# Mutating a nanobody against serine O-acetyltransferase

The target is serine O-acetyltransferase from Bacillota: MSIKTGIFIPINTFGKGLALPHYGTIIVNGSARFGDYCVIQAGVNVSANVHGGNYVYLAPGAKINENLTIADHVIVGSNCVVTHSVEHEGCTLAGVPAKKISDKGFYR

The starting nanobody, numbered sequentially like the target: QVQLQESGGGLVQAGGSLRLSCVASGRSISDDLVVWFRQAPGKERKFVAAIIDERTLYAESVKGRFTISRDNAKNTVHLQMNSLKPEDTAVYYCHSLDTYYAEQYWGKGTQVTVSS

Predicted starting complex, target first:
Amino acid sequence: MSIKTGIFIPINTFGKGLALPHYGTIIVNGSARFGDYCVIQAGVNVSANVHGGNYVYLAPGAKINENLTIADHVIVGSNCVVTHSVEHEGCTLAGVPAKKISDKGFYR
Amino acid sequence: QVQLQESGGGLVQAGGSLRLSCVASGRSISDDLVVWFRQAPGKERKFVAAIIDERTLYAESVKGRFTISRDNAKNTVHLQMNSLKPEDTAVYYCHSLDTYYAEQYWGKGTQVTVSS
């Protein structure tokens, strides 16, 4: 982890193809486990024991509370606070606490 | 170059109204998740309202007073703010997320000041 960038993502928390911003604070707990092709933007915080699928998009400032699951292809909108597991694949969340607002998901 | 431009901020007495606009250029935001945030000095950025398609979501503190809407013909999202309170004083930012390509964009913000 580079202190200059403010990005702290422990080894083995994300699968292949993780996309990151060039800079900005990102903090991911070492117990988090996500699949392949996820995207994390600046300001994201991922708490302990979060299990995410593939193609999860974490928009700027999203905060993921501990001990929950996020399905594949979920978009977590900017500054969302996810307080409960997201069981539905392919959806967009917004708000605090996060709520599903759309059936559009992240596939790219 | 994709750009978002907020406007409509200003100084208003408590109980008054303002209408914010977020105008996009360089691409259509008609299918985007568009979110208004606000940030008071020394405070963290807070969610205000979101719109995608015809669905909307509001922070509890603004429900019934604020309305988010979309004018796709003008590539614009509005935030109508009624019954304003001093607690609504902040810089208001719009954020647009292209849910298909995962591209995201921020505006520069517009100041709203509500005097008592």

All structures and changes in binding described here are computed, not measured.

## I52R+D53T+Y100N

In the nanobody's CDR2, I52 rests against target I101, S102 and K104, and D53 forms a salt bridge with that lysine. Y100, in CDR3, grazes target R108. Predicted binding is much weaker, with no reliable pose. Removing an acid while adding a positive charge near K104 may be responsible.

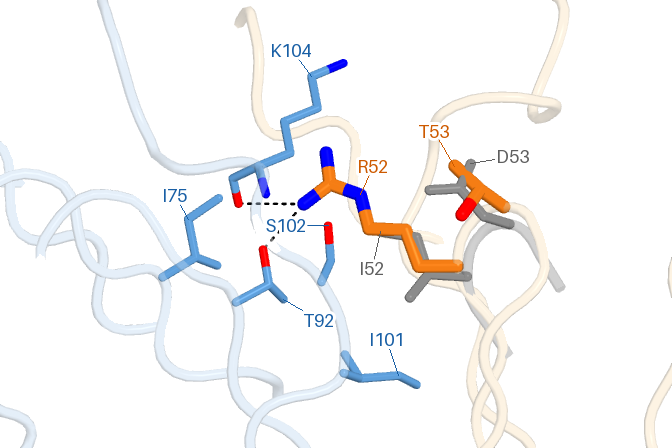
I52R and D53T near target I101, S102 and K104, with old side chains gray, new ones orange and target residues blue. The close-ups each come from a single predicted structure, whose polar contacts are dashed; a bond that most other predictions lack is treated as absent in the text.

## L33F+I51L+Q104T

Nanobody L33 lies loosely over target T92, A94 and their neighbors, I51 skims target I101, and Q104 leans on target P60. The mutant falls far behind the starting design in the prediction. It has no dependable pose, so the cause is unclear.

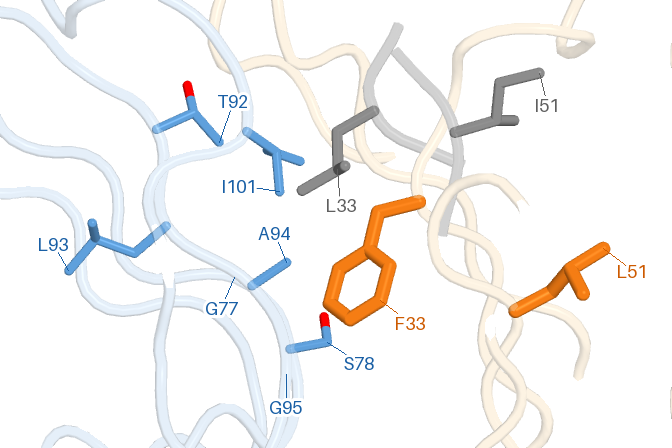
L33F and I51L beside target T92, L93, A94 and I101.

## Y101R

Nanobody Y101 makes only glancing contact with target R108. Predicted binding is essentially unchanged, and the starting design remains the current lead. The arginine finds no lasting partner, suggesting that this position contributes little.

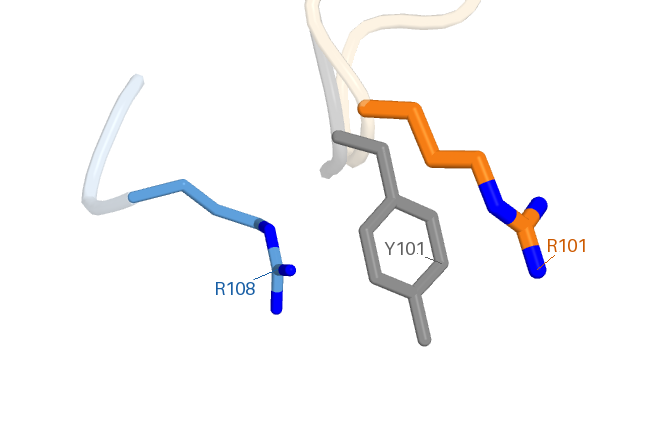
Y101R next to target R108.

## R55F+H95N+A102I

Nanobody R55 lies against target I101, and H95 hydrogen-bonds to target S78. A102 contacts target Y57 and F106, with a backbone hydrogen bond to Y57. By the model, the mutant is far less likely to bind. No convincing pose emerges, perhaps because three contact sites change together.

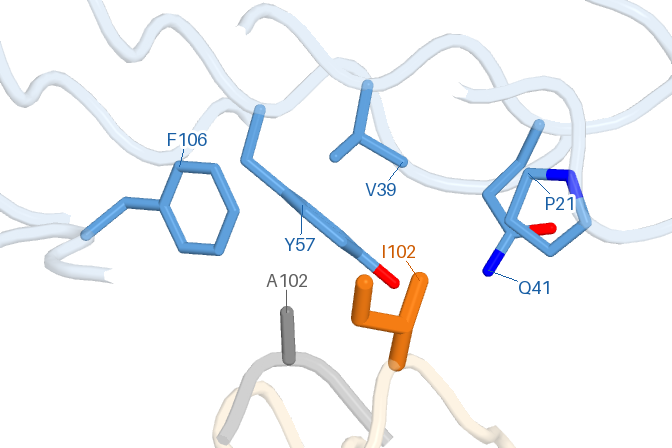
A102I among target Q41, Y57 and F106.

## Q104D

In CDR3, Q104 sits against target P60. Aspartate comes out ahead in the prediction, and this mutant becomes the current lead.

D104 keeps the proline contact, while nanobody H95 now reaches P60 and L57 reaches target I101. The hydrogen bonds to target S78 and Y57 disappear, however, as does nanobody F37's contact with S78. A shorter side chain may let the surfaces settle differently, but the contacts do not clearly explain the gain.

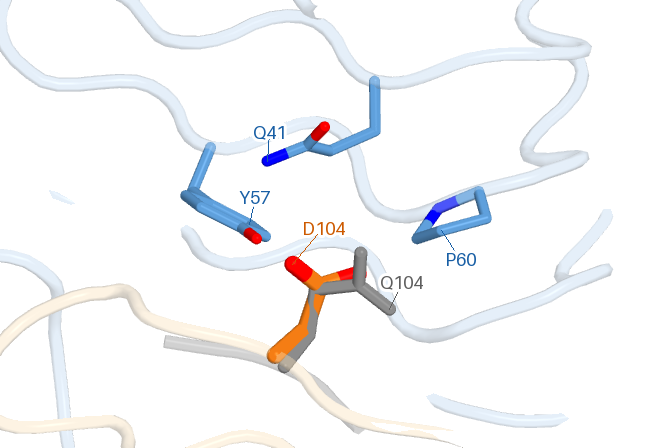
Q104D with target Q41, Y57 and P60.

## D31E+A50S+T99S

The backbone of nanobody D31 hydrogen-bonds to target K104, A50 brushes target A94 and I101, and T99 contacts target I75. These mutations are predicted to diminish binding sharply, leaving no trustworthy pose. Both serines reduce nonpolar character beside hydrophobic target residues, a possible cause.

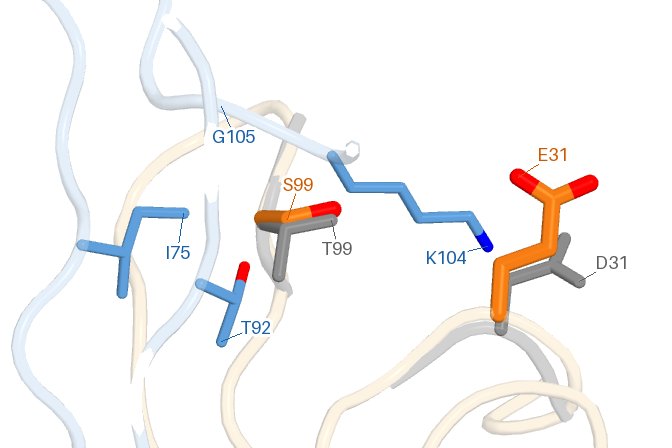
T99S and D31E near target I75, T92 and K104.

## D31S+T99Q+Y100I

Nanobody D31 holds target K104 through its backbone, T99 meets target I75, and Y100 skims target R108. Predicted binding is far weaker than the current lead's. Q99 adds a hydrogen bond to target T92, but S31 scarcely reaches K104. Weakening that attachment may outweigh the new bond.

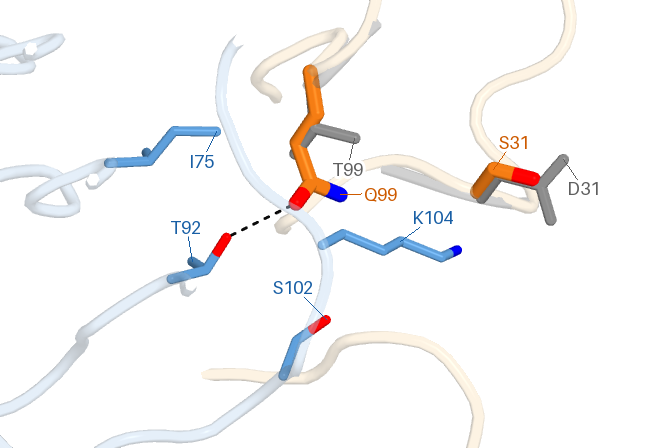
T99Q and D31S with target I75, T92 and K104.

## I52L+R55E+L97F

Nanobody I52 and R55 both lie on target I101, with I52 also meeting S102, while L97 rests on target Y57. The trio is predicted to weaken binding greatly. L52 and F97 touch more of the target, yet nanobody D31 loses its backbone bond to K104. The reshaped side chains may shift the nanobody out of register.

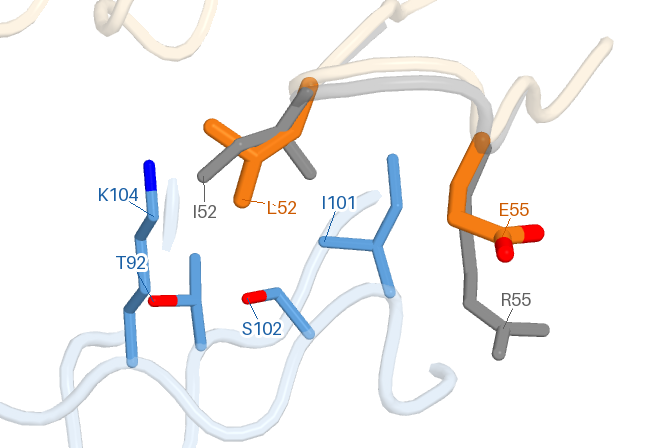
I52L and R55E beside target T92, I101, S102 and K104.

## D53L+L57I+D104E

Nanobody D53 pairs with target K104, L57 covers target A94, K99 and I101, and D104 touches target P60. This mutant lands far behind in the prediction, without a credible pose. Leucine cannot replace the salt bridge, which is one plausible reason.

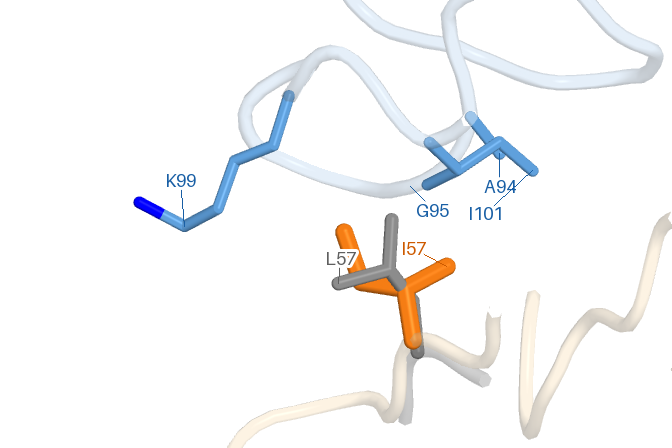
L57I near target A94, K99 and I101.

## A50I

Nanobody A50 lightly touches target A94 and I101. This one mutation makes the nanobody much less likely to bind, by the model, and no reliable pose is found. The branched side chain probably needs more room than exists here: a light contact need not mean a cavity to fill.

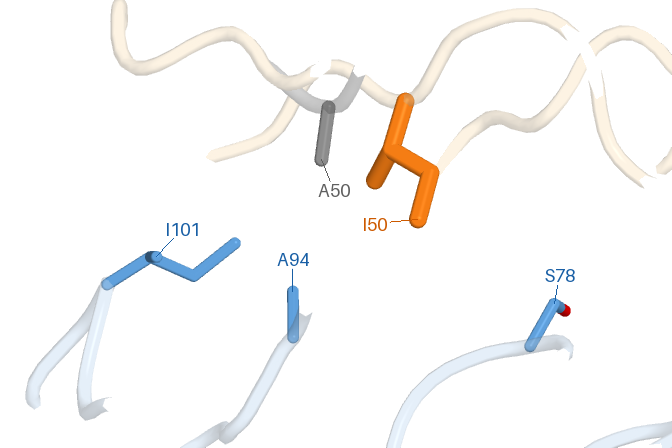
A50I facing target S78, A94 and I101.

## D31Q+T56V+T99Y

Nanobody D31 bonds to target K104 through its backbone, T56 grazes target I101, and T99 lies against target I75. Predicted binding is weaker. Q31 adds a hydrogen bond to K104, and Y99 adds one to target T92, so the contacts do not account for the decline. Losing the negative charge near K104 may matter.

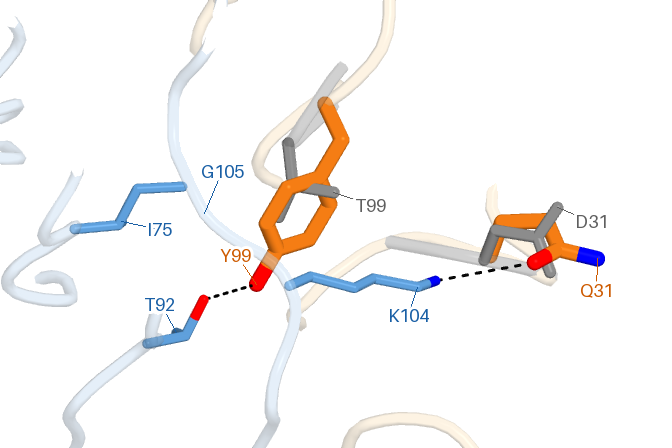
T99Y and D31Q near target I75, T92 and K104.

## D31E+A102Y+D104V

Nanobody D31 has its backbone bond to target K104, A102 sits against target Y57 and F106, and D104 meets target P60. The combination is predicted to boost binding and becomes the current lead.

E31 keeps the backbone bond. Y102 extends to target I75 and R108 and hydrogen-bonds with Y57 and the backbone of G105 and Y107. V104 offers P60 a nonpolar partner, and nanobody L33 settles onto target A94 and I101. Any of these could contribute.

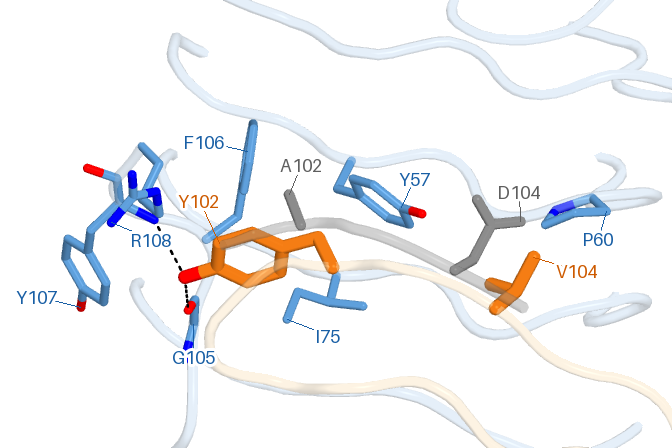
A102Y and D104V with target Y57, P60, F106 and R108.

## V35H+Y102A+V104D

Nanobody V35 has no persistent target contact, Y102 spreads from target Y57 to R108, and V104 rests on target P60. The mutant comes out far behind in the prediction. A102 gives up the tyrosine's extra contacts, and H35 only brushes target S78 and A94. Restoring the earlier residues at 102 and 104 may undo the previous gain, and the larger histidine could add strain.

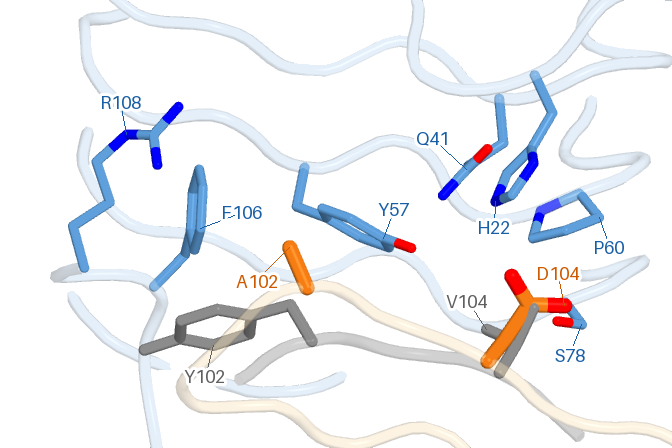
Y102A and V104D near target Y57, P60, F106 and R108.

## E31D

Nanobody E31 hydrogen-bonds to target K104 through its backbone. Predicted binding holds about level, and the current lead keeps E31. Aspartate makes the same bond, so either acid seems to serve, and the earlier gain probably came from position 102, 104 or both.

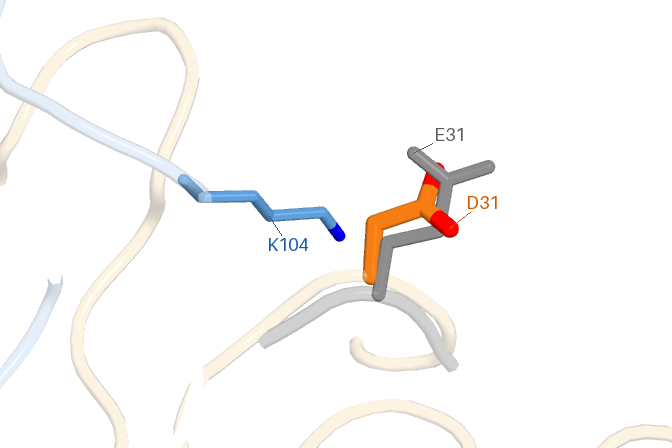
E31D beside target K104.

## R55Y+T56I+H95E

Nanobody R55 presses on target I101 and T56 skims it, while H95 both lies against and hydrogen-bonds to target S78. These mutations are predicted to weaken binding. The I101 contacts persist, but E95 retains only the hydrogen bond, hinting that the histidine ring's fit matters too.

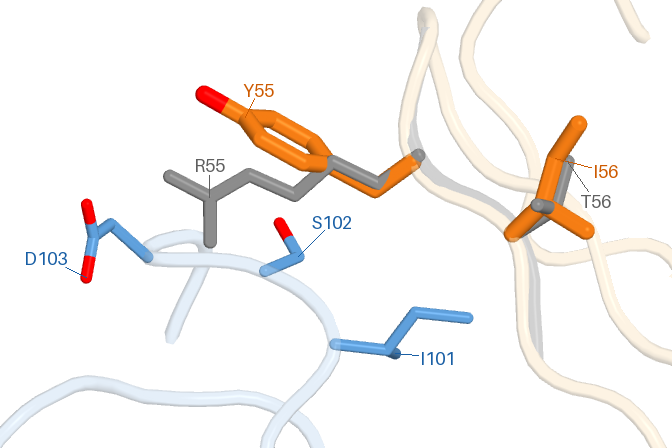
R55Y and T56I along target I101, S102 and D103.

## I52G+L57A+L97F

Nanobody I52 contacts target I101 and S102, L57 spans target A94, K99 and I101, and L97 meets target Y57 and I75. By the model, this mutant is less likely to bind. G52 and A57 only graze I101, and F97 reaches nothing new. Trimming two neighboring hydrophobic side chains may leave that strand too bare.

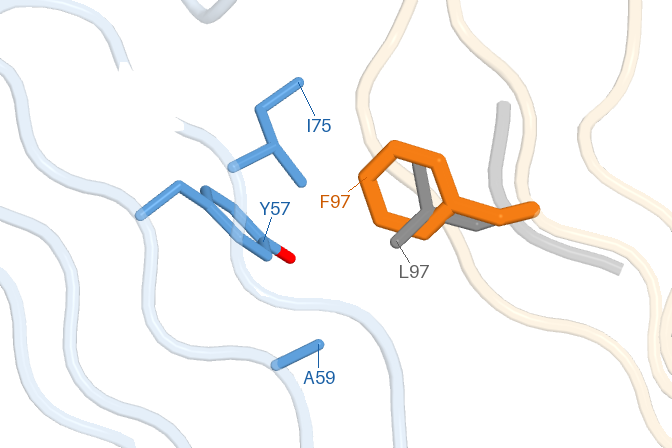
L97F against target Y57, A59 and I75.

## I52G+Y100R+Y102G

Nanobody I52 lies on target I101 and S102, Y100 brushes target R108, and Y102 makes broad contact around target Y57 and F106. Predicted binding is stronger, making this the current lead.

G102 keeps only the backbone bond to Y57, and R100 makes just faint contacts. Elsewhere, nanobody L33 gains target T92, D53 gains S102, and E31 trades its backbone bond for packing against K104. The glycines may let the loops settle closer, though no mutation is tested alone. G52 also appears in the previous mutant, which now points to L57A or L97F as the likelier problem there.

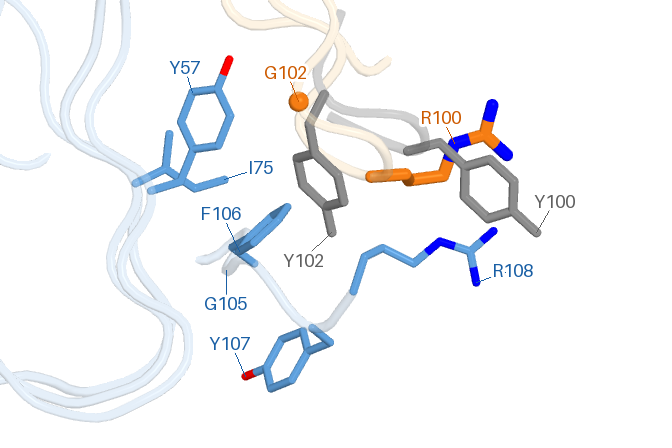
Y102G and Y100R near target Y57, F106 and R108.

## G52W+L57W+Y101E

Nanobody G52 skims target I101, L57 sits on target A94 and K99, and Y101 grazes target F106 and R108. The mutations are predicted to diminish binding severely, and no dependable pose remains. Two tryptophans probably overcrowd the space beside the target's strands.

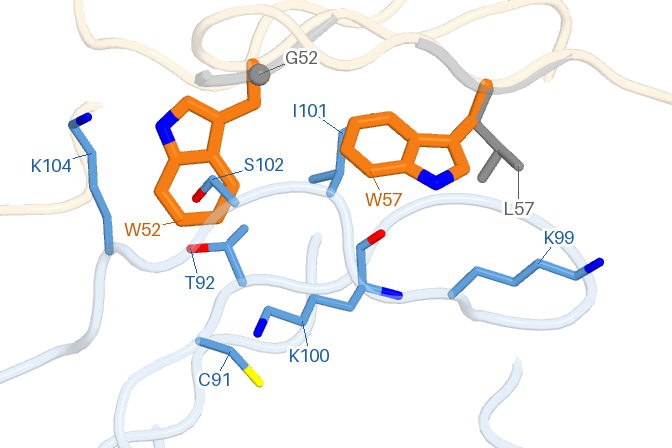
L57W and G52W, laid onto the earlier design's pose, near target T92, K99, I101 and K104.

## The resulting design

The best design carries D31E+I52G+Y100R+A102G+Q104V relative to the start, and its predicted binding is far stronger, with a confidently modelled interface.

Its sequence is: QVQLQESGGGLVQAGGSLRLSCVASGRSISEDLVVWFRQAPGKERKFVAAIGDERTLYAESVKGRFTISRDNAKNTVHLQMNSLKPEDTAVYYCHSLDTRYGEVYWGKGTQVTVSS

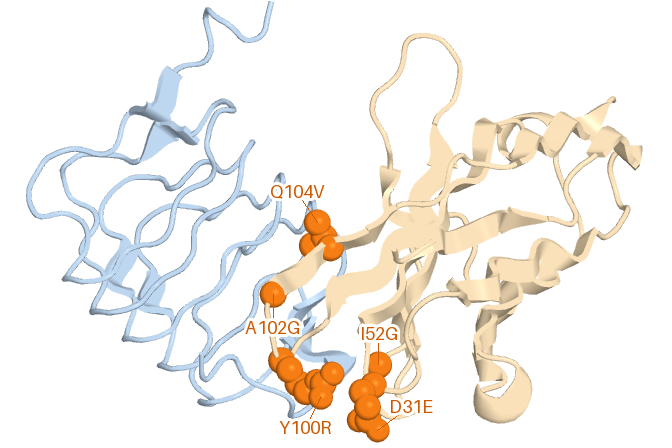
The whole final complex, with the target pale blue, the nanobody pale orange and side chains that differ from the start as orange spheres.

## What this target wants from a binder

The predictions favor acids at nanobody positions 31 and 53, both forming salt bridges with target K104 in the final model. Aspartate and glutamate appear interchangeable at 31.

Across the target's strands, they favor moderate hydrophobic side chains: L33 over T92, A94 and I101, and L57 over A94 and K99. Nanobody R55 lies on I101 and pairs with target D103, while framework F37 and F47 cover target N79 and G95.

In CDR3, the favored arrangement places H95 on target S78, L97 and T99 on I75, and nonpolar V104 on P60. Position 102 bonds to target Y57 through its backbone, and both glycine and tyrosine occur there in improved designs. Positions 100 and 101 barely engage the target.

The predictions argue against enlarging A50 and, less certainly because these mutations come in groups, against bulk at 52, replacing L57 or removing either acid. Extra contacts alone are a poor guide, since several mutants gain them while predicted binding weakens.